A tryptophan juts from a helix of the RusA family crossover junction endodeoxyribonuclease of Clostridioides difficile, with leucines beside it and a strand edge nearby. This surface is the target for a 70-residue minibinder.

Target sequence: MKVNFVIDGEPVGKERPRFNLATKRTYTPNKTKSYEELIKWLYQSKVKHYFEGYIKMTLRCYYSIAKSNSKKVKEQKRNNVLRPSKKPDIDNVVKIIADSLNEIAYKDDTQIVEVVASKHFSDEPRVEVILEDIS

Starting binder: MTRRERVRRGLERHVARVLRSFRRRGKRVRVDRARAFELRDGFGRPYALVAVLALVDGEPRARWAEDSLN

Here is the predicted structure of the unmutated complex.
């Protein structure tokens, strides 16, 4: 069994809770919580498959291309010559996706025994997710 | 205007934006659901996540926007 779905927007990663006490007055919404809720809602509404066995997770993470980049740099980003060396780290993106789907796509993310993840630039920032039964 | 009305208007605007965005790129898009989530920031203040579930060329996708209600 193999399912796939896409979460639009800049990739978000699981982070340890951190508050800047000096800047609390203008604190932006917690993107981690928002992203987790979105993933759960998408899966429960449109995918719904429940994995009982071993799982392979494949992620393709697409980071935005800055508008201020030169035409040459934008092209290098679009064709994968340049890759994103920036936050969120790829392991944190894997973590937020995997954690979000506990008790939804599977009982526990310990069932995920293979992970393939990659970072790319795109004009359409997003995370493409594939879950596959490899039992 | 009530909070509920602002949320509803925000949902309508987000749905329209999603449709225009994908159609402008030549994609077939159908919005299946739109929903506002009420969440709290690190100071306990309420904010809204406005999200859309769609099929884009048959692929399930979710797209979101914060601050549409602020």
């Amino acid at each position: 069994m193999k399912v796939n779905f896409v979460i639009d927007g800049e990739p978000v990663g699981k982070e340890r809770p951190r508050f800047n006490l000096a800047t609390k007055r203008t604190y932006t919404p917690n993107k981690t919580k928002s992203y987790e809720e979105l993933i759960k809602w998408l899966y429960q509404s449109k995918v719904k498959h429940y994995f009982e066995g071993y799982i392979k997770m494949t992620l393709r993470c697409y980071y935005s291309i800055a508008k201020s980049n030169s035409k040459k740099v934008k092209e290098q980003k679009r064709n994968n010559v340049l890759r994103p060396s920036k936050k969120p780290d790829i392991d944190n993106v894997v973590k937020i996706i995997a954690d979000s789907l506990n008790e939804i796509a599977y009982k526990d993310d310990t069932q995920i025994v293979e992970v393939v993840a990659s970072k790319h630039f795109s004009d359409e920032p997003r995370v493409e997710v594939i879950l596959e039964d490899i039992s | 205007m009530t909070r509920r009305e602002r949320v509803r208007r925000g949902l309508e605007r987000h749905v329209a934006r999603v449709l225009r965005s994908f159609r402008r790129r030549g994609k077939r898009v159908r919005v299946d659901r739109a929903r506002a989530f009420e969440l709290r920031d690190g100071f306990g203040r309420p904010y809204a996540l406005v999200a859309v579930l769609a099929l884009v060329d048959g692929e399930p996708r979710a797209r979101w926007a914060e601050d549409s209600l602020n």

All structures and changes in binding here are computed, not measured. The binder lays its sheet across the target's W41 and pairs its third strand with the target's V6 and D8. Each candidate modifies the parent sequence, the best design so far.

The first candidate combines A51->V, on strand 2 against target W41, with E66->H, on strand 3 against target P29 and S34. Provided both are present, the binder's hold is predicted to tighten. Valine also reaches target L38, while histidine keeps the hydrogen bond to S34 and packs against it. Better packing may help, though the whole pose shifts. Both carry forward.

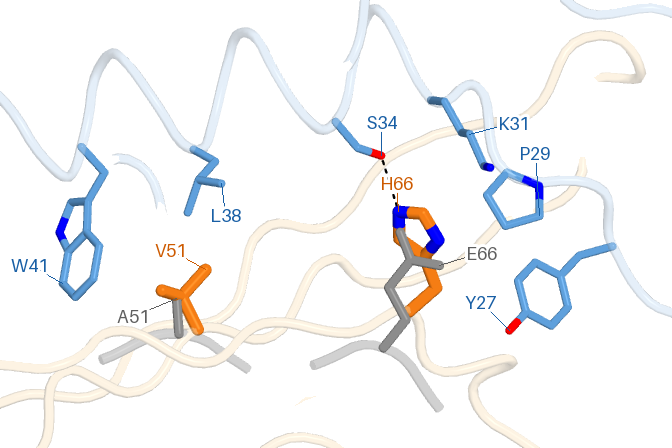
E66->H and A51->V near S34, L38 and W41, with old side chains gray, new ones orange and target residues blue. Each close-up shows one of several predicted models, with close polar atoms joined by dashes; the description keeps to bonds found in a majority of the models.

Next, V51->A trims the valine touching target L38 and W41, while strand 3 takes A62->S beside target D8 and S68->D beside target Y27. In the model, these render the binder stickier. Serine adds hydrogen bonds to D8, plausibly outweighing the contacts that A51 and D68 give up. This becomes the parent sequence.

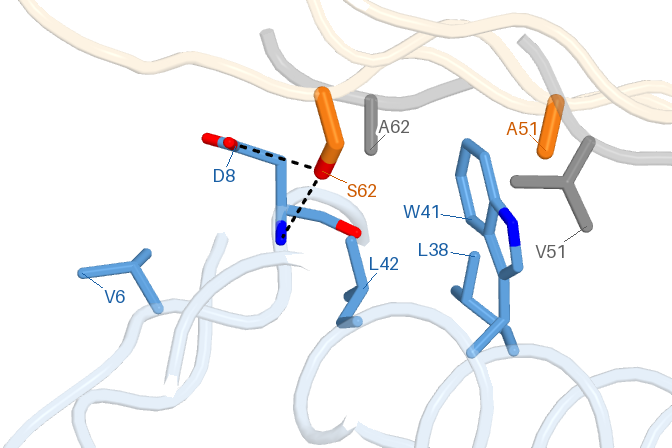
A62->S and V51->A near target D8, L38 and W41.

F43->D changes a loop residue touching target N20, alongside A51->D at target W41 and S62->T at target D8. As a result, predicted affinity falls sharply. Threonine loses the bond to D8's side chain, and D51 puts a charge against target L38 and W41, where shedding water is probably costly.

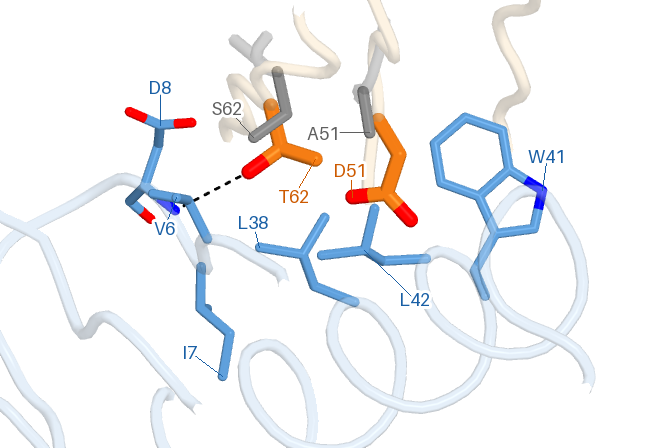
S62->T and A51->D near target D8, L38 and W41.

S62->T returns with R33->P, on strand 1 against target W41 and S45, and L49->F, on strand 2 against target S34 and L38. Once these are made, the binder is expected to grip far more loosely than the parent sequence. No reliable pose emerges, though proline, lacking a backbone NH, may disrupt the strand.

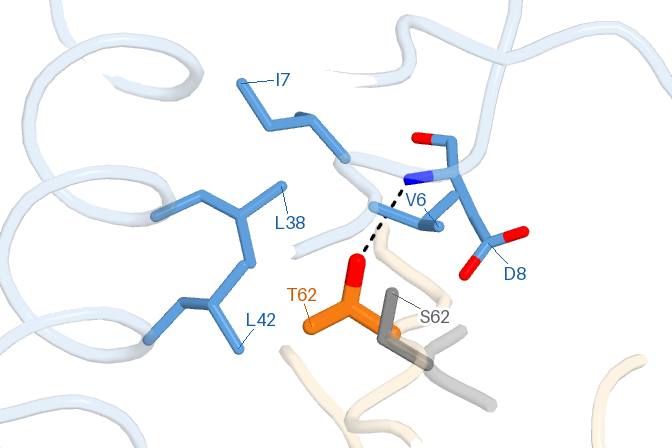
S62->T near target V6, D8 and L38.

A51->V and S62->A restore earlier residues at target W41 and D8. Swapped into the parent sequence, they greatly impair modelled binding. Valine regains target L38, but serine's extra hydrogen bonds vanish, as does binder R61's salt bridge to D8. In this setting, those polar contacts seem worth more than the packing.

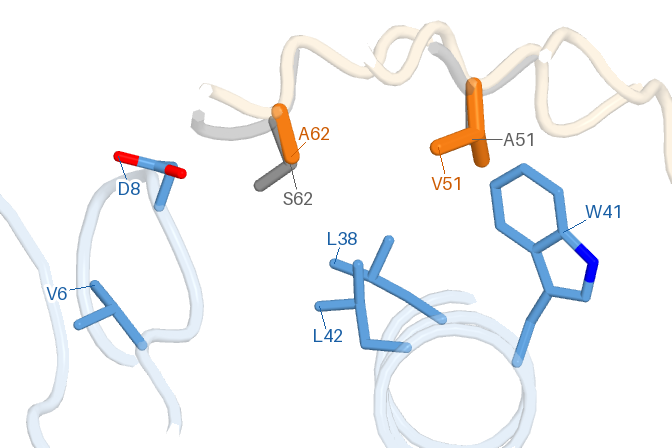
S62->A and A51->V near target D8, L38 and W41.

V18->T alters a helix position with no stable target contact, and R63->I replaces a strand 3 salt bridge to target D8. With both present, the predicted hold loosens greatly. Isoleucine rests on D8 and threonine grazes it, while binder S62 loses hydrogen bonds there, suggesting a weakened polar network.

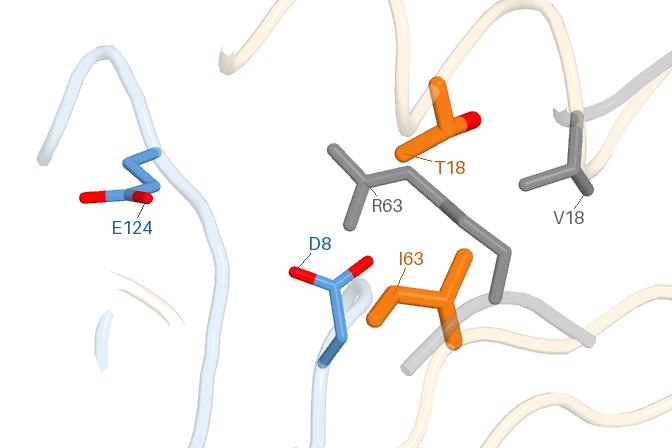
R63->I and V18->T near target D8 and E124.

A16->R, on the helix and clear of the target, joins S62->A at target D8, plus Y47->I on strand 2 and H66->L, both at target N30 and S34. Together they render the modelled binder far less sticky. The pose shifts, and I47 and L66 end up near target Y27. Losing their hydrogen bonds to S34 may contribute.

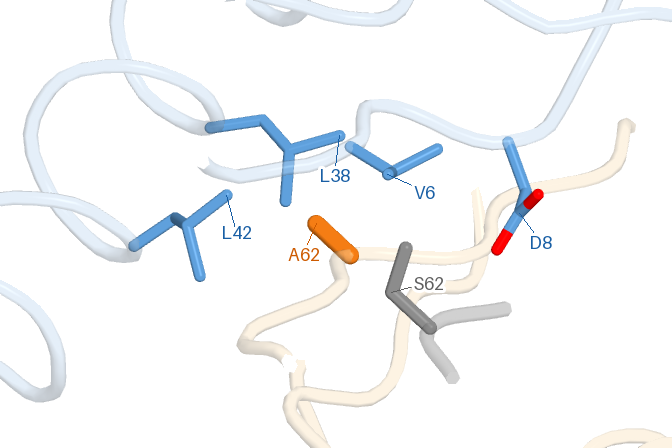
S62->A near target V6, D8, L38 and L42.

R33->M replaces the arginine on target W41 and S45, and Y47->H the tyrosine hydrogen-bonded to target N30 and S34. Computed affinity decreases steeply as a result. Methionine preserves the packing, but the shorter histidine hardly reaches tyrosine's partners, making it the likelier cause.

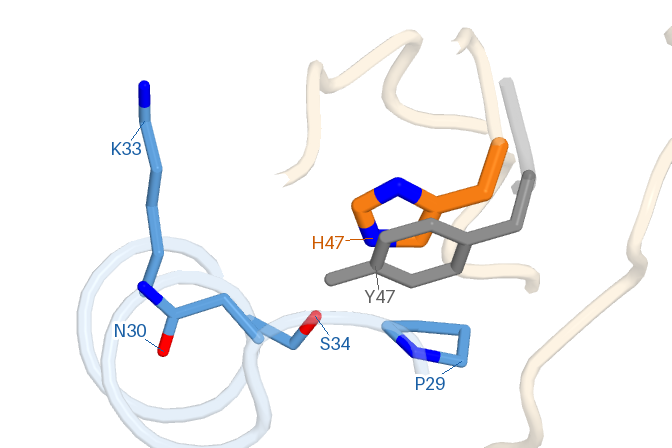
Y47->H near target N30 and S34.

K27->R, at a loop position without a steady partner, accompanies Y47->I at target N30 and S34, and S62->A and R63->I at target D8. Once these are made, the binder is predicted to grip more tightly than the parent sequence. R27 forms a salt bridge with target E124, I47 lies against target N30 and K33, and I63 rests on D8. A62 pairs with the backbone of target V6 and D8 and nestles against L38 and L42.

The substitutions at 47, 62 and 63 each appeared in losing candidates, so the new salt bridge or the combination may make the difference. All four carry forward.

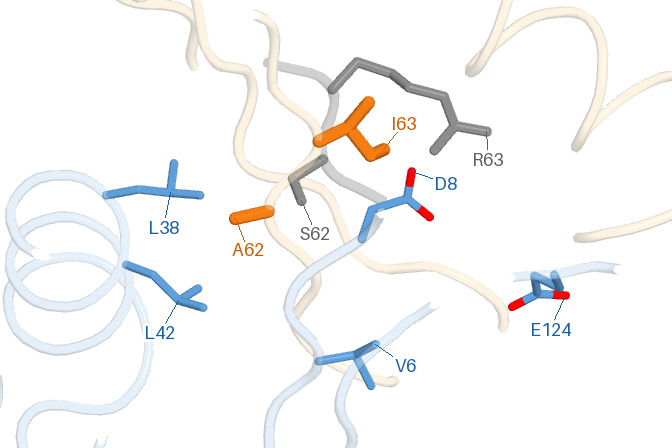
S62->A and R63->I near target V6, D8, L38 and L42.

F22->Q removes a ring on the binder's helix that touches target D8 and E124, R33->A shortens a contact with target W41, and H66->I replaces the histidine bonded to target S34. Swapped in, they impair predicted binding. Glutamine hydrogen-bonds to E124 and alanine still meets W41, but isoleucine only brushes its neighbors and cannot bond to S34, a likely cost.

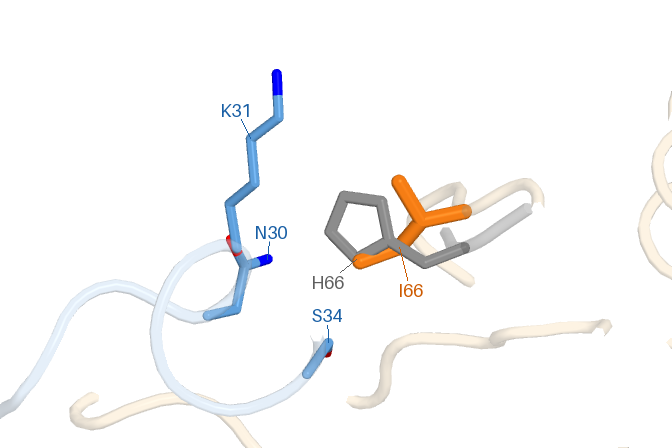
H66->I near target N30, K31 and S34.

D41->N changes a strand 1 residue grazing target N30, and L49->N the leucine on target S34. Provided both are present, the hold is expected to loosen. Each asparagine hydrogen-bonds to that neighbor, yet binder F37 leaves target W41. The new bonds apparently do not repay the lost packing.

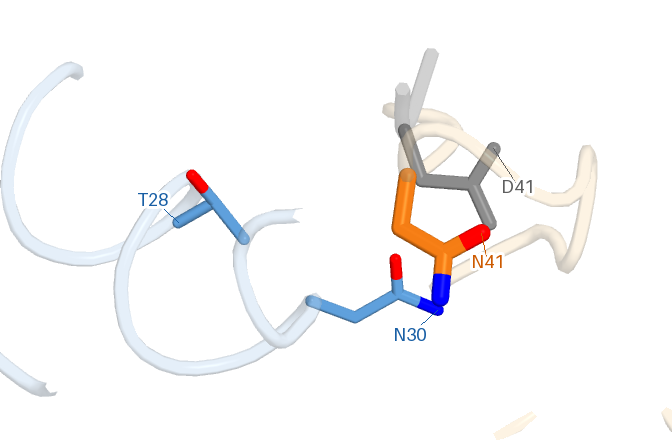
D41->N near target T28 and N30.

Next come R27->K at the bridge to target E124, I47->V at target N30 and K33, and H66->Y at target N30, K31 and S34. These render the binder much less sticky in the prediction. Lysine loses E124, valine loses K33, and tyrosine retains only K31. Any of these losses could matter.

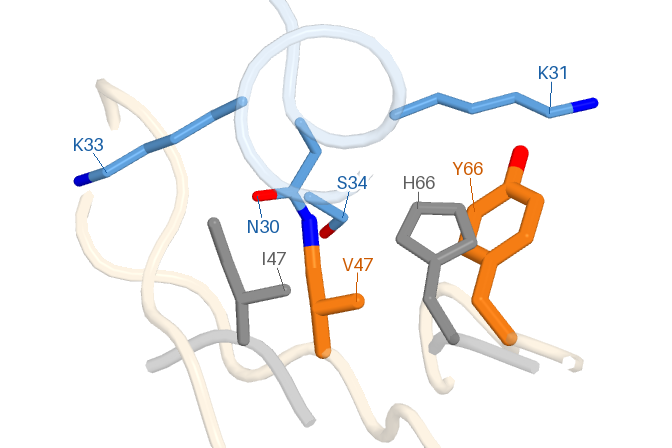
H66->Y and I47->V near target N30, K31, K33 and S34.

R35->F on strand 1 and L53->V on strand 2 alter contacts with target W41. They come with I47->S at target N30 and K33, and W64->Y on strand 3, where tryptophan bonds to target D8's backbone. As a result, predicted affinity drops sharply. F35 keeps W41 and serine bonds to N30, but valine loses W41 and tyrosine loses the backbone bond. The smaller side chains probably underfill the interface.

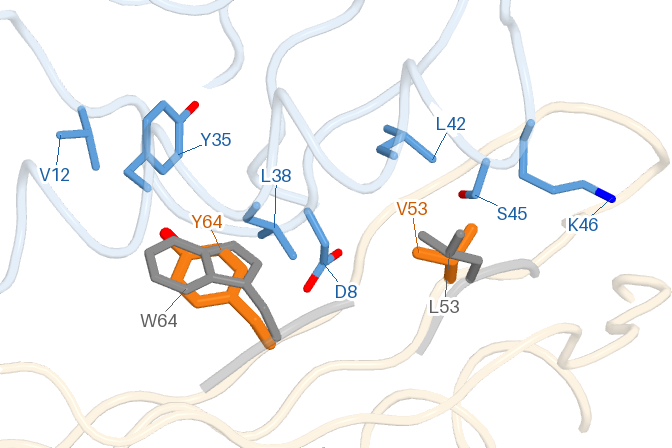
W64->Y and L53->V near target D8, Y35, L38 and L42.

P60->L, R61->D and A62->L rewrite the stretch of strand 3 that pairs with target V6 and D8 and bridges to D8 and E124. Once they are made, the expected grip is far looser. No dependable pose results. Aspartate may repel the acidic partners, and leucine may crowd position 62.

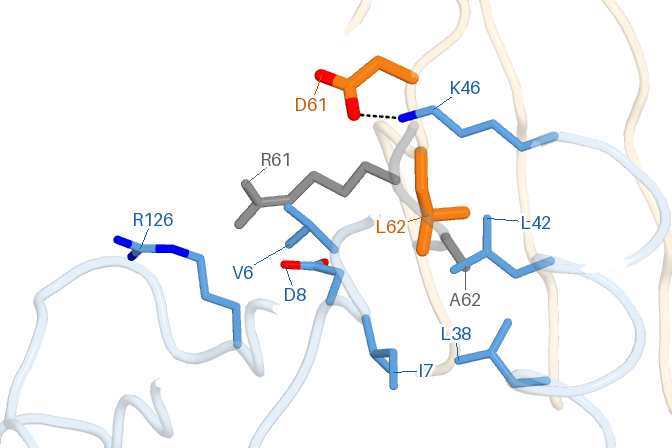
A62->L and R61->D near target V6, D8, L38 and R126.

Also on strand 3, E59->S replaces a hydrogen bond partner of target N4, joined by A62->Y and I63->H at target D8 and H66->Q at target S34. Swapped into the parent sequence, they severely impair computed binding. The binder cannot be placed with confidence, though bulk at 62 is again a suspect.

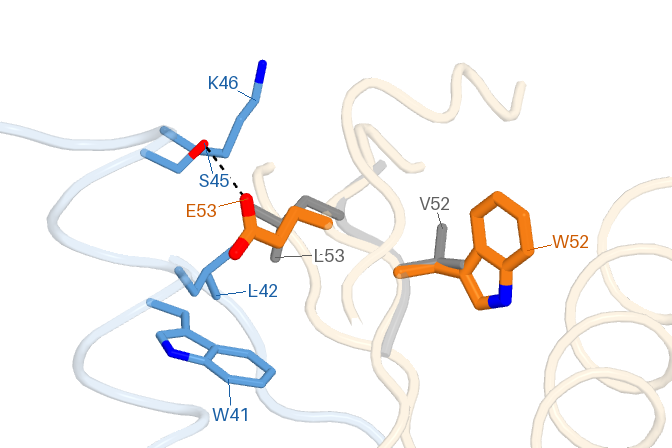
A62->Y and I63->H near target D8, L38 and L42.

F37->L on strand 1 and V52->W and L53->E on strand 2 change residues touching or grazing target W41, while E59->Y changes the partner of target N4. With these present, the modelled hold loosens greatly. L37 keeps W41, Y59 rests on N4, and W52 finds no steady contact. E53 bonds to target S45 but abandons L42 and K46, suggesting that this patch prefers a hydrophobic residue.

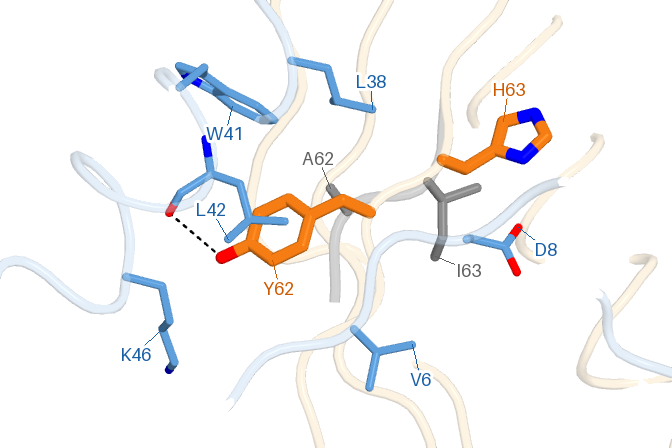
L53->E and V52->W near target W41, L42, S45 and K46.

R27->F and R61->K replace arginines bridging to target E124, with R61 also bridging to target D8. The pair is predicted to render the binder far less sticky. Neither newcomer keeps those bridges, and lysine remains near the positive target R126. Charge alone seems a poor substitute for arginine's reach and forked tip.

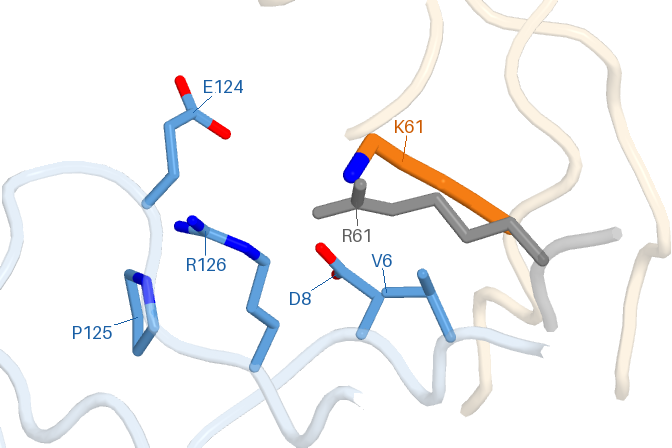
R61->K near target D8, E124 and R126.

F22->H at target D8 and E124 joins A51->F at target W41 and E59->R at target N4. As a result, computed affinity decreases. F51 spreads onto target E37 and L38, and R59 lies along target N4 to V6. However, H22 barely reaches its partners and binder F37 loses W41, perhaps displaced by the new ring at 51.

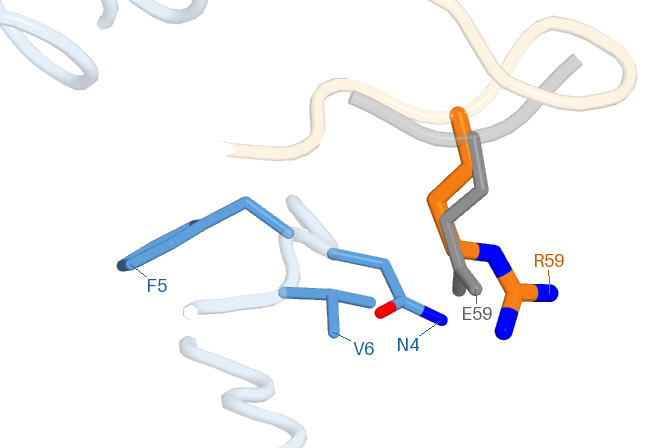
E59->R near target N4, F5 and V6.

R27->Y replaces the bridge to target E124, and R35->F an arginine lying on target W41. Once both are made, the binder is predicted to grip far more loosely. Phenylalanine still touches W41, while tyrosine offers E124 a neutral hydrogen bond, plausibly a poor trade for a charge pair.

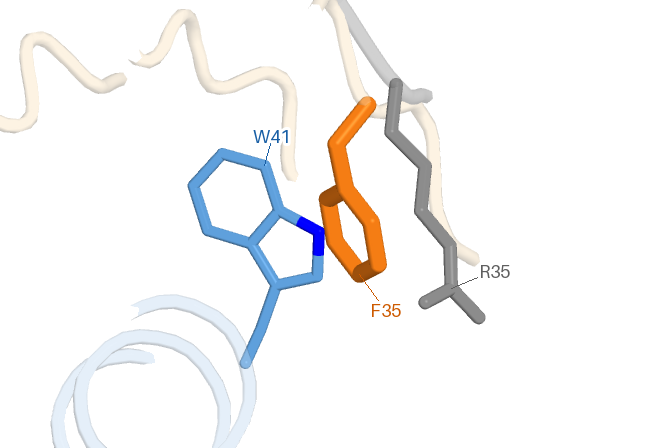
R35->F near target W41.

The best design overall is the ninth candidate, which differs from the start by K27->R, Y47->I, R63->I, E66->H and S68->D. It is predicted to bind far better than the start, with a confidently modelled interface.

Final binder: MTRRERVRRGLERHVARVLRSFRRRGRRVRVDRARAFELRDGFGRPIALVAVLALVDGEPRAIWAHDDLN

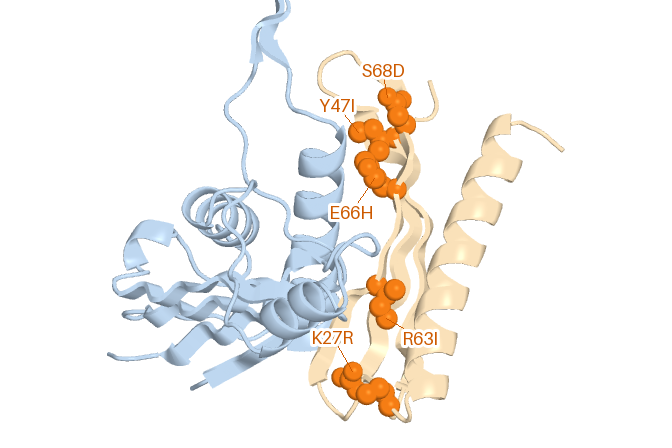
The final complex, with the target pale blue, the binder pale orange and side chains that differ from the start as orange spheres.

Because substitutions always came in groups, the lessons for single positions are inferences. The predictions favor surrounding target W41 with binder R33, R35 and F37, a small A51 and a hydrophobic L53. Along the target's strand edge, they favor backbone pairing through binder P60 and a small residue at 62, with W64 bonding to target D8 and packing against the helix. They also favor arginines at binder 27 and 61 for the acidic patch of target D8 and E124, a phenylalanine at 22 beside them, and a histidine at 66 to bond with target S34.

The choices to avoid, on these predictions, are bulk at binder 62, acidic residues at 51, 53 or 61, proline at 33, and new hydrogen bonds that come at the expense of packing around the target's tryptophan.